# Mutating a minibinder against NAD(P)(+)--arginine ADP-ribosyltransferase

The target is NAD(P)(+)--arginine ADP-ribosyltransferase from Hymenochirus boettgeri.

Target sequence: MDPEIFDDQYHGCEGKMEKIITDGLLDKELNMNYKFKSAWESAKSMWYNGVKAKVKHTLPHGFKDENGIAIVAYTGFIFRQFNEAARAVGKSHNNYKNNFHFKSFHYYLTGALRKLTKGCNKRTVYRGVKNVHFMPPKKGNELRFGQFTSTSYNINVALKFGTDSFFYIRTCYGVPITTFSQYPNGDEVLLRGNEVFTVKSFNQLTHTFLLDSNHKKHSFFNCAYFKGQ

Starting binder sequence: MKLSEEEKKELRKRLRKEVRELAEEVLGKSGRSEDILERGGKFISFFIDKVVKNASGYTLEEVIELLRKLVREVLKMEAEERQ

A model of the two together, with the target as the first chain:
């Protein structure tokens, strides 16, 4: 699978990108999109009024408040619009520059998950999908999701999202975010999308994928904000 | 193969027996196999129920073979985590 989605990892441009964001880009993006603004302000309130205190002692050095706010927001309602916007970028840098107005959100969320990653720690997580019958790769046996991907430690939670495609996943770099989540009973583990999995099997009868991390990471974008100038 | 509700019930029973036997074959008779089955057991139960629901268009032998292949791989993946 080669998903056409914005997946920037910001390697080598974190400082420059953060300066762009803090110098006005976040405020601009919030003022352009009331749903994003509403989600961000709600997440900000939750962060400062409880979530930060709950997780503070476990946060790595350099973890920003905006990183925490981004995780909280992603667990709310905005993830649909965010993921749709990221998919609409495709592989087009012009589309990214002109039409992707979640640049700040993507930056903070990517940074959050990277900072919370403590190396490879293989865990079994599950994902169910409704209304989509994903197909295994036509060539080779490698797969990556491309987008930030919600999974759960609890199969019953995953089954409630659907079984038109079902994923049994051994993730190496998935980040448990239960303590950040607006819905802590979901036992949520968030995948960064750039993790590469080997498809150990695909079962046609159940439409079920068995995925095992192969420890590789791959993304098509890096520091896209600064390209094409 | 379209199944009655009674035939689906019997198929579930047969598939559960096959899964139990395969778990013993792959993992051996030990406390380890029970622990691994607890962690993966809900997935195995879901798999059985999904197989029974979607058996139409397959022979019984095809269904059993597809189930055995997938369950064997799940159990091996779970056992490798403990080594």
């Amino acid at each position: 699978m080669d998903p056409e989605i914005f997946d920037d990892q910001y390697h080598g441009c974190e400082g420059k990108m953060e300066k762009i964001i803090t110098d006005g880009l976040l405020d601009k993006e919030l003022n352009m999109n009331y749903k994003f603004k509403s989600a961000w302000e709600s997440a900000k309130s939750m962060w400062y009024n409880g979530v930060k205190a709950k997780v503070k002692h476990t946060l790595p050095h350099g973890f920003k408040d905006e990183n925490g706010i981004a995780i909280v927001a992603y667990t709310g309602f905005i993830f649909r619009q965010f993921n749709e916007a990221a998919r609409a970028v495709g592989k087009s840098h012009n589309n990214y520059k002109n039409n992707f107005h979640f640049k700040s959100f993507h930056y903070y969320l990517t940074g959050a998950l990277r900072k919370l990653t403590k190396g490879c720690n293989k865990r079994t997580v599950y994902r169910g999908v409704k209304n989509v019958h994903f197909m295994p790769p036509k060539k080779g046996n490698e797969l990556r999701f491309g987008q930030f991907t919600s999974t759960s430690y609890n199969i019953n939670v995953a089954l409630k999202f659907g079984t038109d495609s079902f994923f049994y996943i051994r993730t190496c770099y998935g980040v448990p975010i239960t303590t950040f989540s607006q819905y802590p009973n979901g036992d949520e583990v968030l995948l960064r999308g750039n993790e590469v999995f080997t498809v150990k099997s695909f079962n046609q009868l159940t439409h079920t994928f068995l995925l095992d991390s192969n420890h590789k990471k791959h993304s098509f974008f890096n520091c896209a904000y600064f390209k094409g100038q | 193969m379209k199944l009655s509700e009674e035939e689906k019930k019997e198929l579930r029973k047969r598939l559960r027996k096959e899964v139990r036997e395969l778990a013993e074959e792959v993992l051996g008779k030990s406390g380890r196999s029970e622990d691994i089955l607890e962690r993966g057991g809900k997935f195995i139960s879901f798999f059985i129920d999904k197989v029974v629901k979607n058996a139409s268009g397959y022979t019984l032998e095809e269904v059993i073979e597809l189930l055995r292949k997938l369950v064997r791989e799940v159990l091996k993946m779970e056992a490798e985590e403990r080594q």

All structures and binding outcomes here are computed predictions, not experimental measurements.

## Design 1: A55L

The binder with A55L is predicted to match the starting sequence, which is our reference until a design improves on it. Binder A55 sits in a loop and only grazes target L205. Leucine is larger, yet makes no lasting contact with the target, so its extra hydrophobic surface seems to go unused. We keep A55.

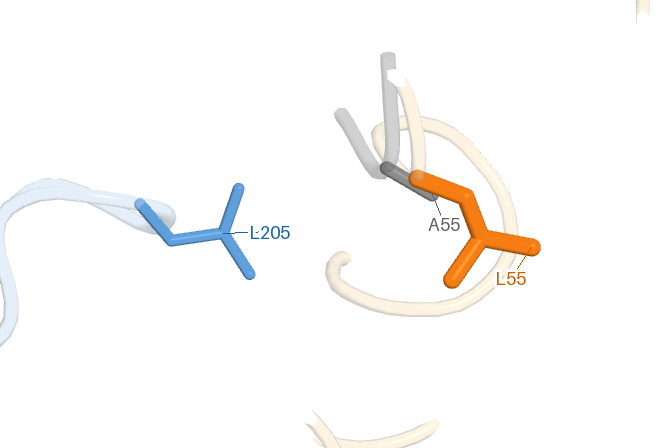
A55L beside target L205, with the old side chain in gray, the new one in orange and the target residue in blue. Here and below, any dashes link polar atoms that lie close in one sampled model; the text goes by what most predictions agree on, which may be fewer bonds.

## Design 2: V74T

With V74T, the binder is expected to hold the target about as strongly as the reference does. V74, on helix 3, rests against target Y168 and L210. Threonine has a similar branched shape, with a hydroxyl in place of a methyl, and retains only Y168. The contact with L210 appears dispensable here, and the reference is unchanged.

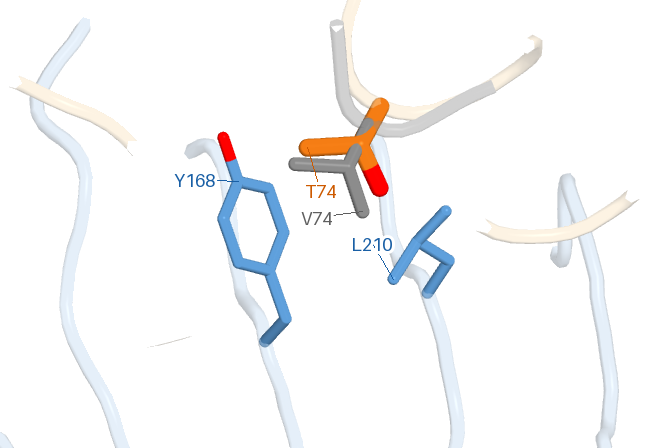
V74T with target Y168 and L210.

## Design 3: R39L

The R39L variant will presumably bind on par with the reference. R39, on helix 2, brushes target Y126, while leucine brushes both Y126 and I155. Neither side chain settles against the target, which may be why removing the charge matters so little. R39 stays.

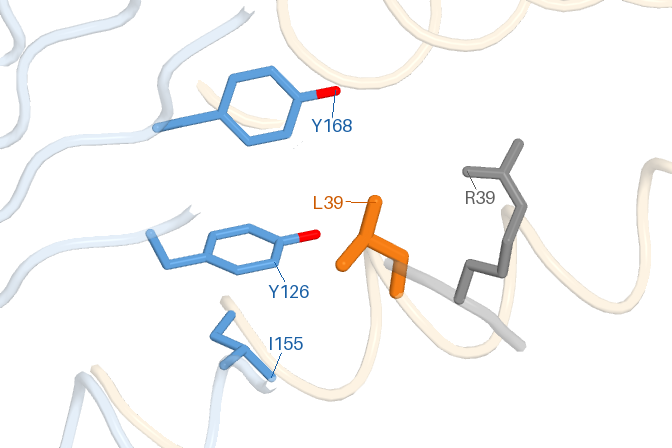
R39L near target Y126, I155 and Y168, with the old binder superimposed on the new pose.

## Design 4: F47H

The F47H variant's predicted binding parallels that of the reference. F47, on helix 2, lies against target N203 and T206, and the smaller, more polar histidine keeps only T206. Elsewhere, binder Y58 and E81 gain hydrogen bonds to target Q204 and T124, respectively, while binder F46 loses target F166. These changes may offset one another, and the mutation is not carried forward.

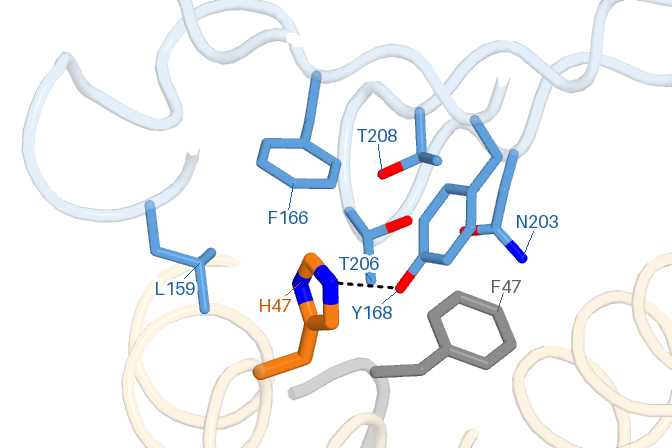
F47H among target residues including F166, N203, T206 and T208.

## Design 5: L70W

In the model, the binder with L70W binds about as well as the reference. L70, on helix 3, touches target N203 and L210. Tryptophan keeps N203 and trades L210 for T208, so the added bulk seems to shift the contact without improving it. The reference stands.

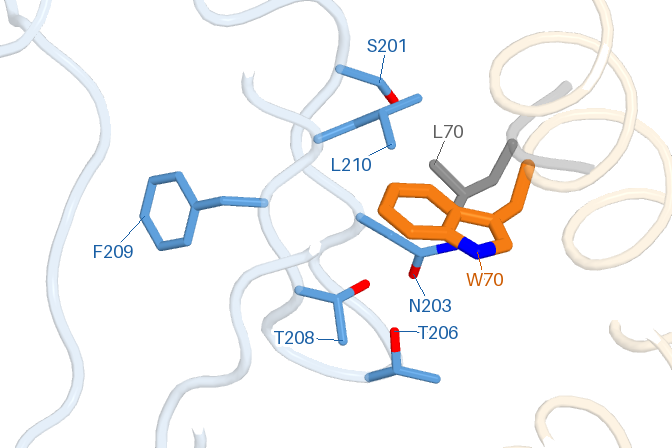
L70W with nearby target residues, including N203, T208 and L210.

## Design 6: L70E

If the binder carries L70E, it is predicted to bind the target far more strongly. Glutamate gives up leucine's contact with target N203, still leans on L210, and forms hydrogen bonds with S201 and T208. On helix 2, binder F46 now reaches target T208, and binder K50 gains a hydrogen bond to the backbone of target T206.

Notice how polar this patch of the target is. Serine and threonine can donate hydrogen bonds to a carboxylate, whereas leucine and tryptophan offer no comparable acceptor, which plausibly explains the difference. This design becomes the reference.

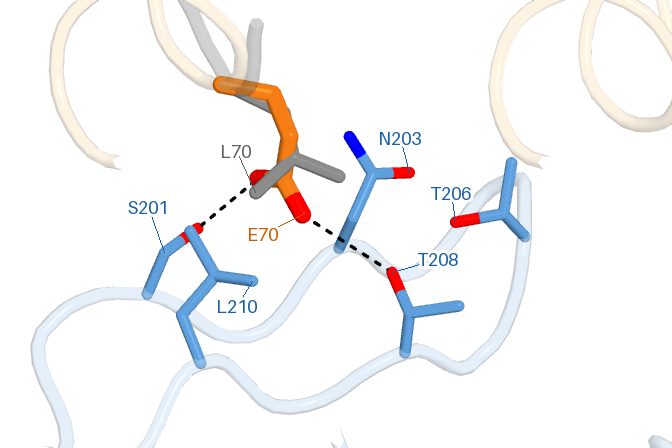
L70E with target S201, N203, T206, T208 and L210.

## Design 7: F46E

The F46E variant is expected to show far weaker binding than the reference. The ring of F46, on helix 2, spreads across target L159, T163, F166 and T208, and glutamate retains only L159. Binder F43 also loses target Y126 and L210, and binder M77 loses target K200.

This surface is largely hydrophobic, so it probably cannot repay the cost of stripping water from a carboxylate. Compare position 70, where the same residue finds polar partners. We keep F46.

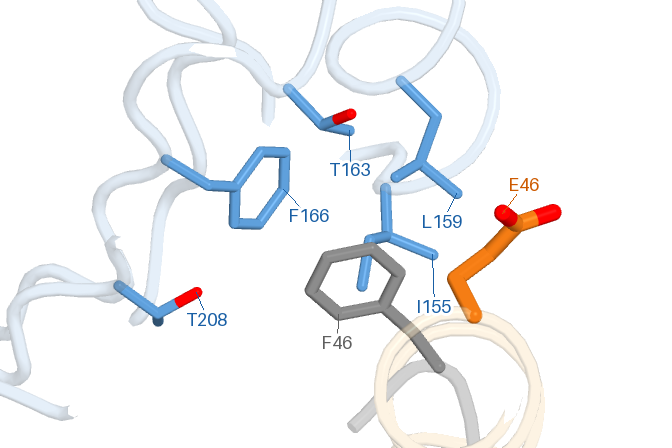
F46E with target I155, L159, T163, F166 and T208.

## Design 8: M77E

The M77E variant's computed binding falls far below that of the reference. M77, on helix 3, lies among target Y168, R170, K200, L210 and D212. Glutamate forms salt bridges with R170 and K200 and a backbone hydrogen bond to R170, but it gives up methionine's packing and sits close to the negatively charged D212.

Binder E81 also gains a salt bridge with target R170. However, binder F46 loses its contact with target T208, and hydrogen bonds vanish from binder E70 to target T208 and from binder E78 to target T124. Lost contacts and charge repulsion likely outweigh the salt bridges, so always check every neighbour of a new charge. M77 stays.

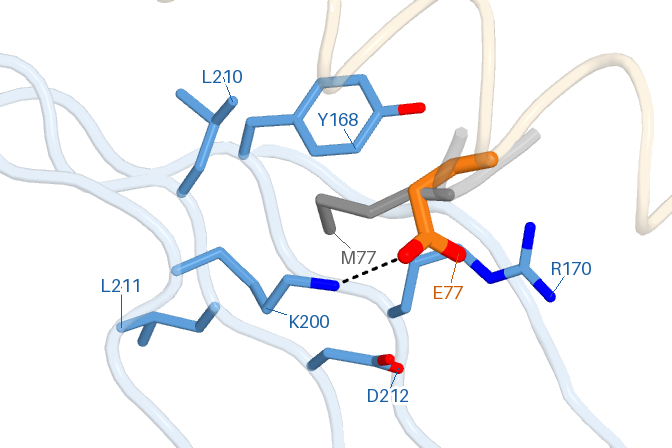
M77E among target residues including Y168, R170, K200 and D212.

## Design 9: F47L

The binder with F47L is predicted to outbind the reference. Leucine keeps phenylalanine's contact with target T206 and exchanges N203 for T208. Binder E70 now rests against target N203 and hydrogen bonds to it and to T206, releasing S201. Binder V74 loses its packing with target Y168, and binder E78 its hydrogen bond to target T124.

One reading is that a compact aliphatic side chain leaves E70 room to settle, in a way that the rings of phenylalanine and histidine do not. F47L joins L70E in the reference.

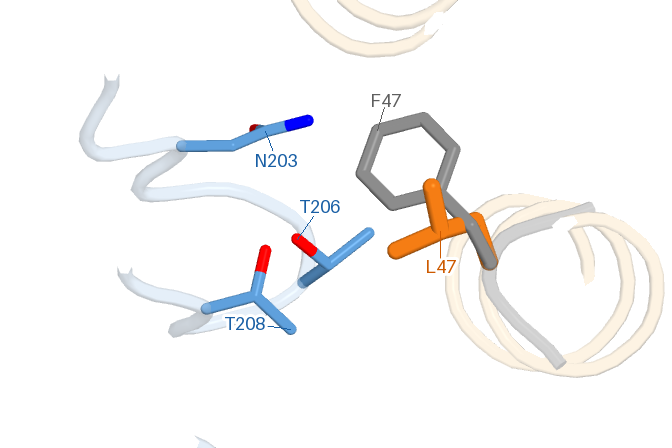
F47L with target N203, T206 and T208.

## Design 10: G40L

Given G40L, the binder is expected to bind more strongly than the reference. G40, on helix 2, has no persistent contact with the target, and leucine only skims target Y126 and Y168. Target T208 gains contact with binder F43 while losing binder F46 and the hydrogen bond from binder E70. The packing of E70 shifts from target L210 to T206, and binder Y58 gains a hydrogen bond to target Q204.

Leucine's light touch hardly explains the gain. Glycine tends to destabilize helices, so replacing it may steady the helix that presents F43, F46 and L47. The reference now includes G40L.

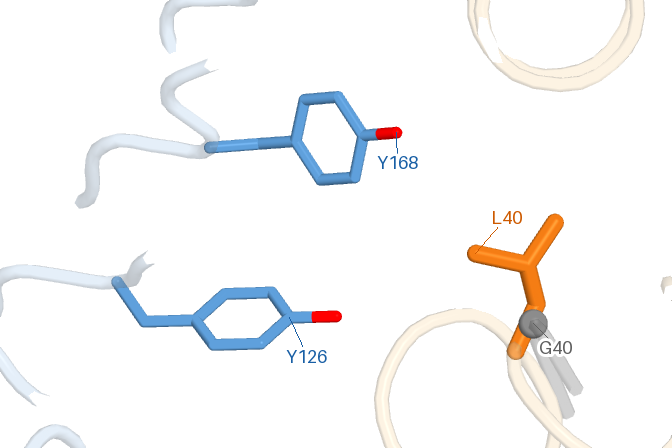
G40L with target Y126 and Y168.

## Design 11: V26I

The V26I variant will presumably show binding on par with the reference. Position 26 is on helix 1, where neither valine nor the slightly larger isoleucine engages the target. The hydrogen bond from binder Y58 to target Q204 disappears at no evident cost, suggesting that it contributes little. We keep V26.

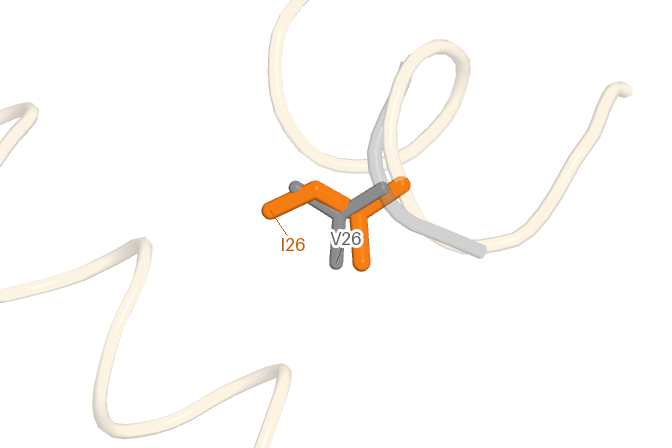
V26I, with no target residue near enough to be drawn.

## Design 12: V74S

The V74S variant's modelled binding is about level with that of the reference. Valine here rests on target Y168, whereas the smaller serine only grazes Y168 and L210. Neighbouring binder E73 gains packing against target K200 and L210 and a salt bridge with K200, which may compensate. Together with V74T, this suggests that the position tolerates small polar residues. The reference retains V74.

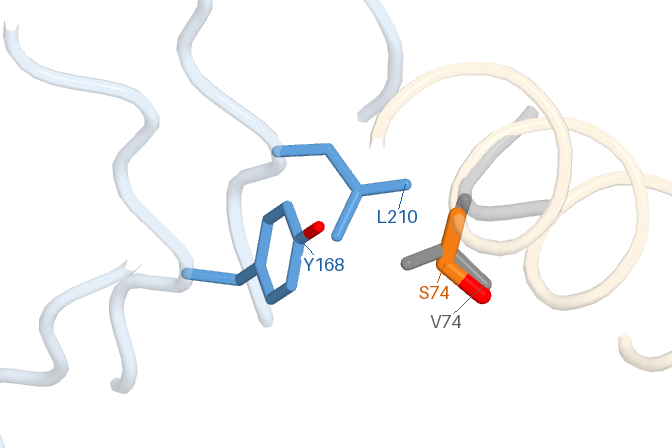
V74S with target Y168 and L210.

## Design 13: V63Y

The binder with V63Y is predicted to underperform the reference. V63, on helix 3, scarcely reaches target L205. Tyrosine does settle against it, but binder Y58 and L66 lose their own contacts with L205, and Y58 loses its hydrogen bond to target Q204.

The large ring probably crowds out residues that already cover this loop. Binder E73 again picks up target K200 and L210, apparently without making up the difference. V63 stays.

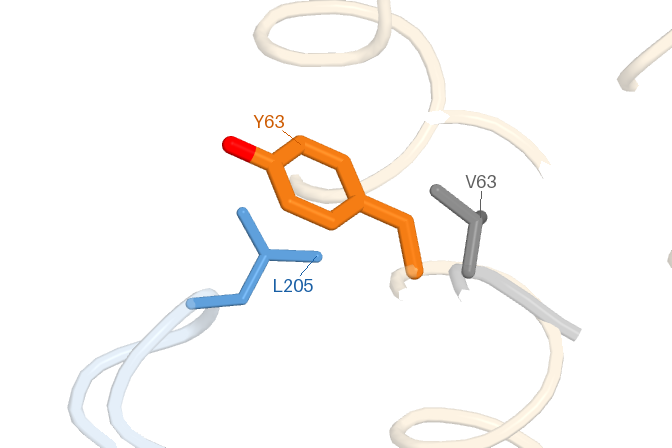
V63Y beside target L205.

## Design 14: E70N

If the binder takes E70N, it is expected to bind less strongly than the reference. E70 both touches and hydrogen bonds to target N203 and T206, while asparagine merely rests against N203. Binder K50 and Y58 also lose hydrogen bonds to target T163 and Q204, respectively. In return, binder L66 gains a backbone hydrogen bond to target N203, and binder E73 a salt bridge with target K200.

Asparagine is polar, but shorter than glutamate and uncharged. Read alongside leucine and tryptophan, it suggests that this site needs both reach and a strong hydrogen bond acceptor. We keep E70.

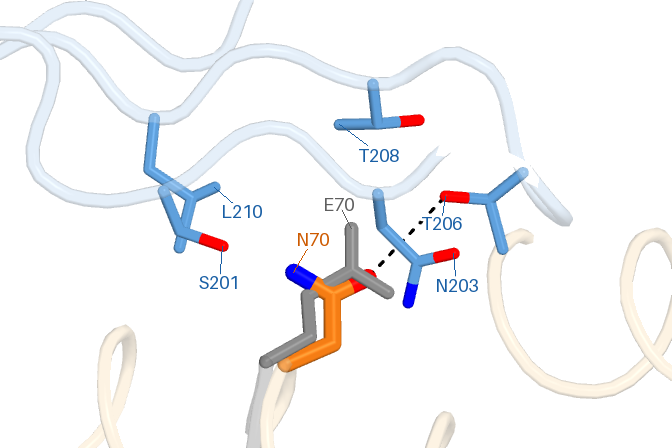
E70N with target S201, N203, T206, T208 and L210.

## Design 15: L15F

The L15F variant's predicted binding falls short of the reference. Neither residue at this helix 1 position has a lasting contact with the target. Binder E70 loses its packing against target T206, binder E73 moves from target S201 to K200 and L210, and binder M77 gains target L210. These shifts do not clearly explain the result, though the larger ring might disturb how the binder's helices fit together. L15 stays.

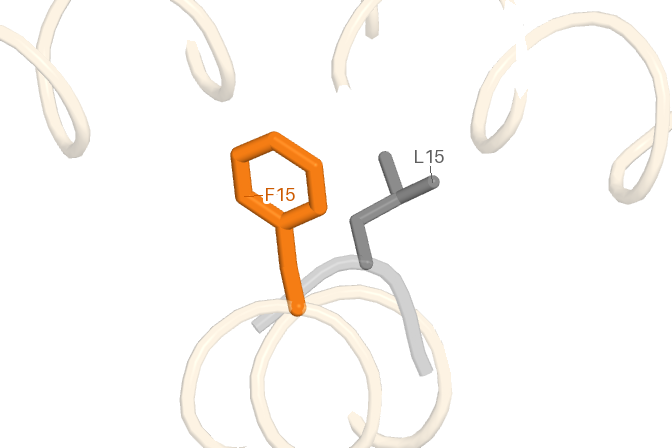
L15F, with no target residue close enough to appear.

## The resulting binder

The best design overall is design 10, which combines G40L, F47L and L70E and is predicted to bind far better than the starting sequence.

Final binder sequence: MKLSEEEKKELRKRLRKEVRELAEEVLGKSGRSEDILERLGKFISFLIDKVVKNASGYTLEEVIELLRKEVREVLKMEAEERQ

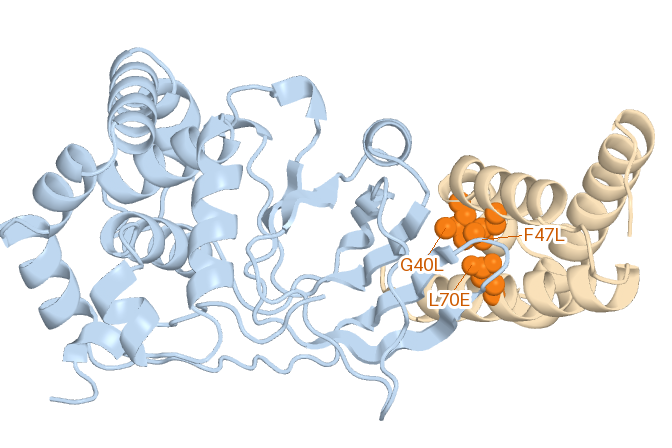
The whole final complex, with the target in pale blue, the binder in pale orange and the side chains from G40L, F47L and L70E as orange spheres.

## What this target wants from a binder

The predictions favor a hydrophobic face on binder helix 2. There, F43 and F46 cover the target surface around Y126, I155, L159, F166 and Y168. Leucine is preferred to either ring tested at binder position 47, and to glycine at position 40. Binder K50 hydrogen bonds to target T163, while binder V51, N54, Y58 and L66 gather around target L205.

On helix 3, they favor glutamate at position 70, reaching the polar patch around target N203 and T206, and methionine at position 77, lying across target Y168, R170 and K200. Binder E78 adds hydrogen bonds to target T124 and Y168, and binder E81 pairs with target R170.

Binder positions 26, 39, 55 and 74 tolerate the mutations tried. The predictions argue against glutamate at 46 or 77, a hydrophobic or shorter neutral side chain at 70, and aromatic bulk at 63 or 15.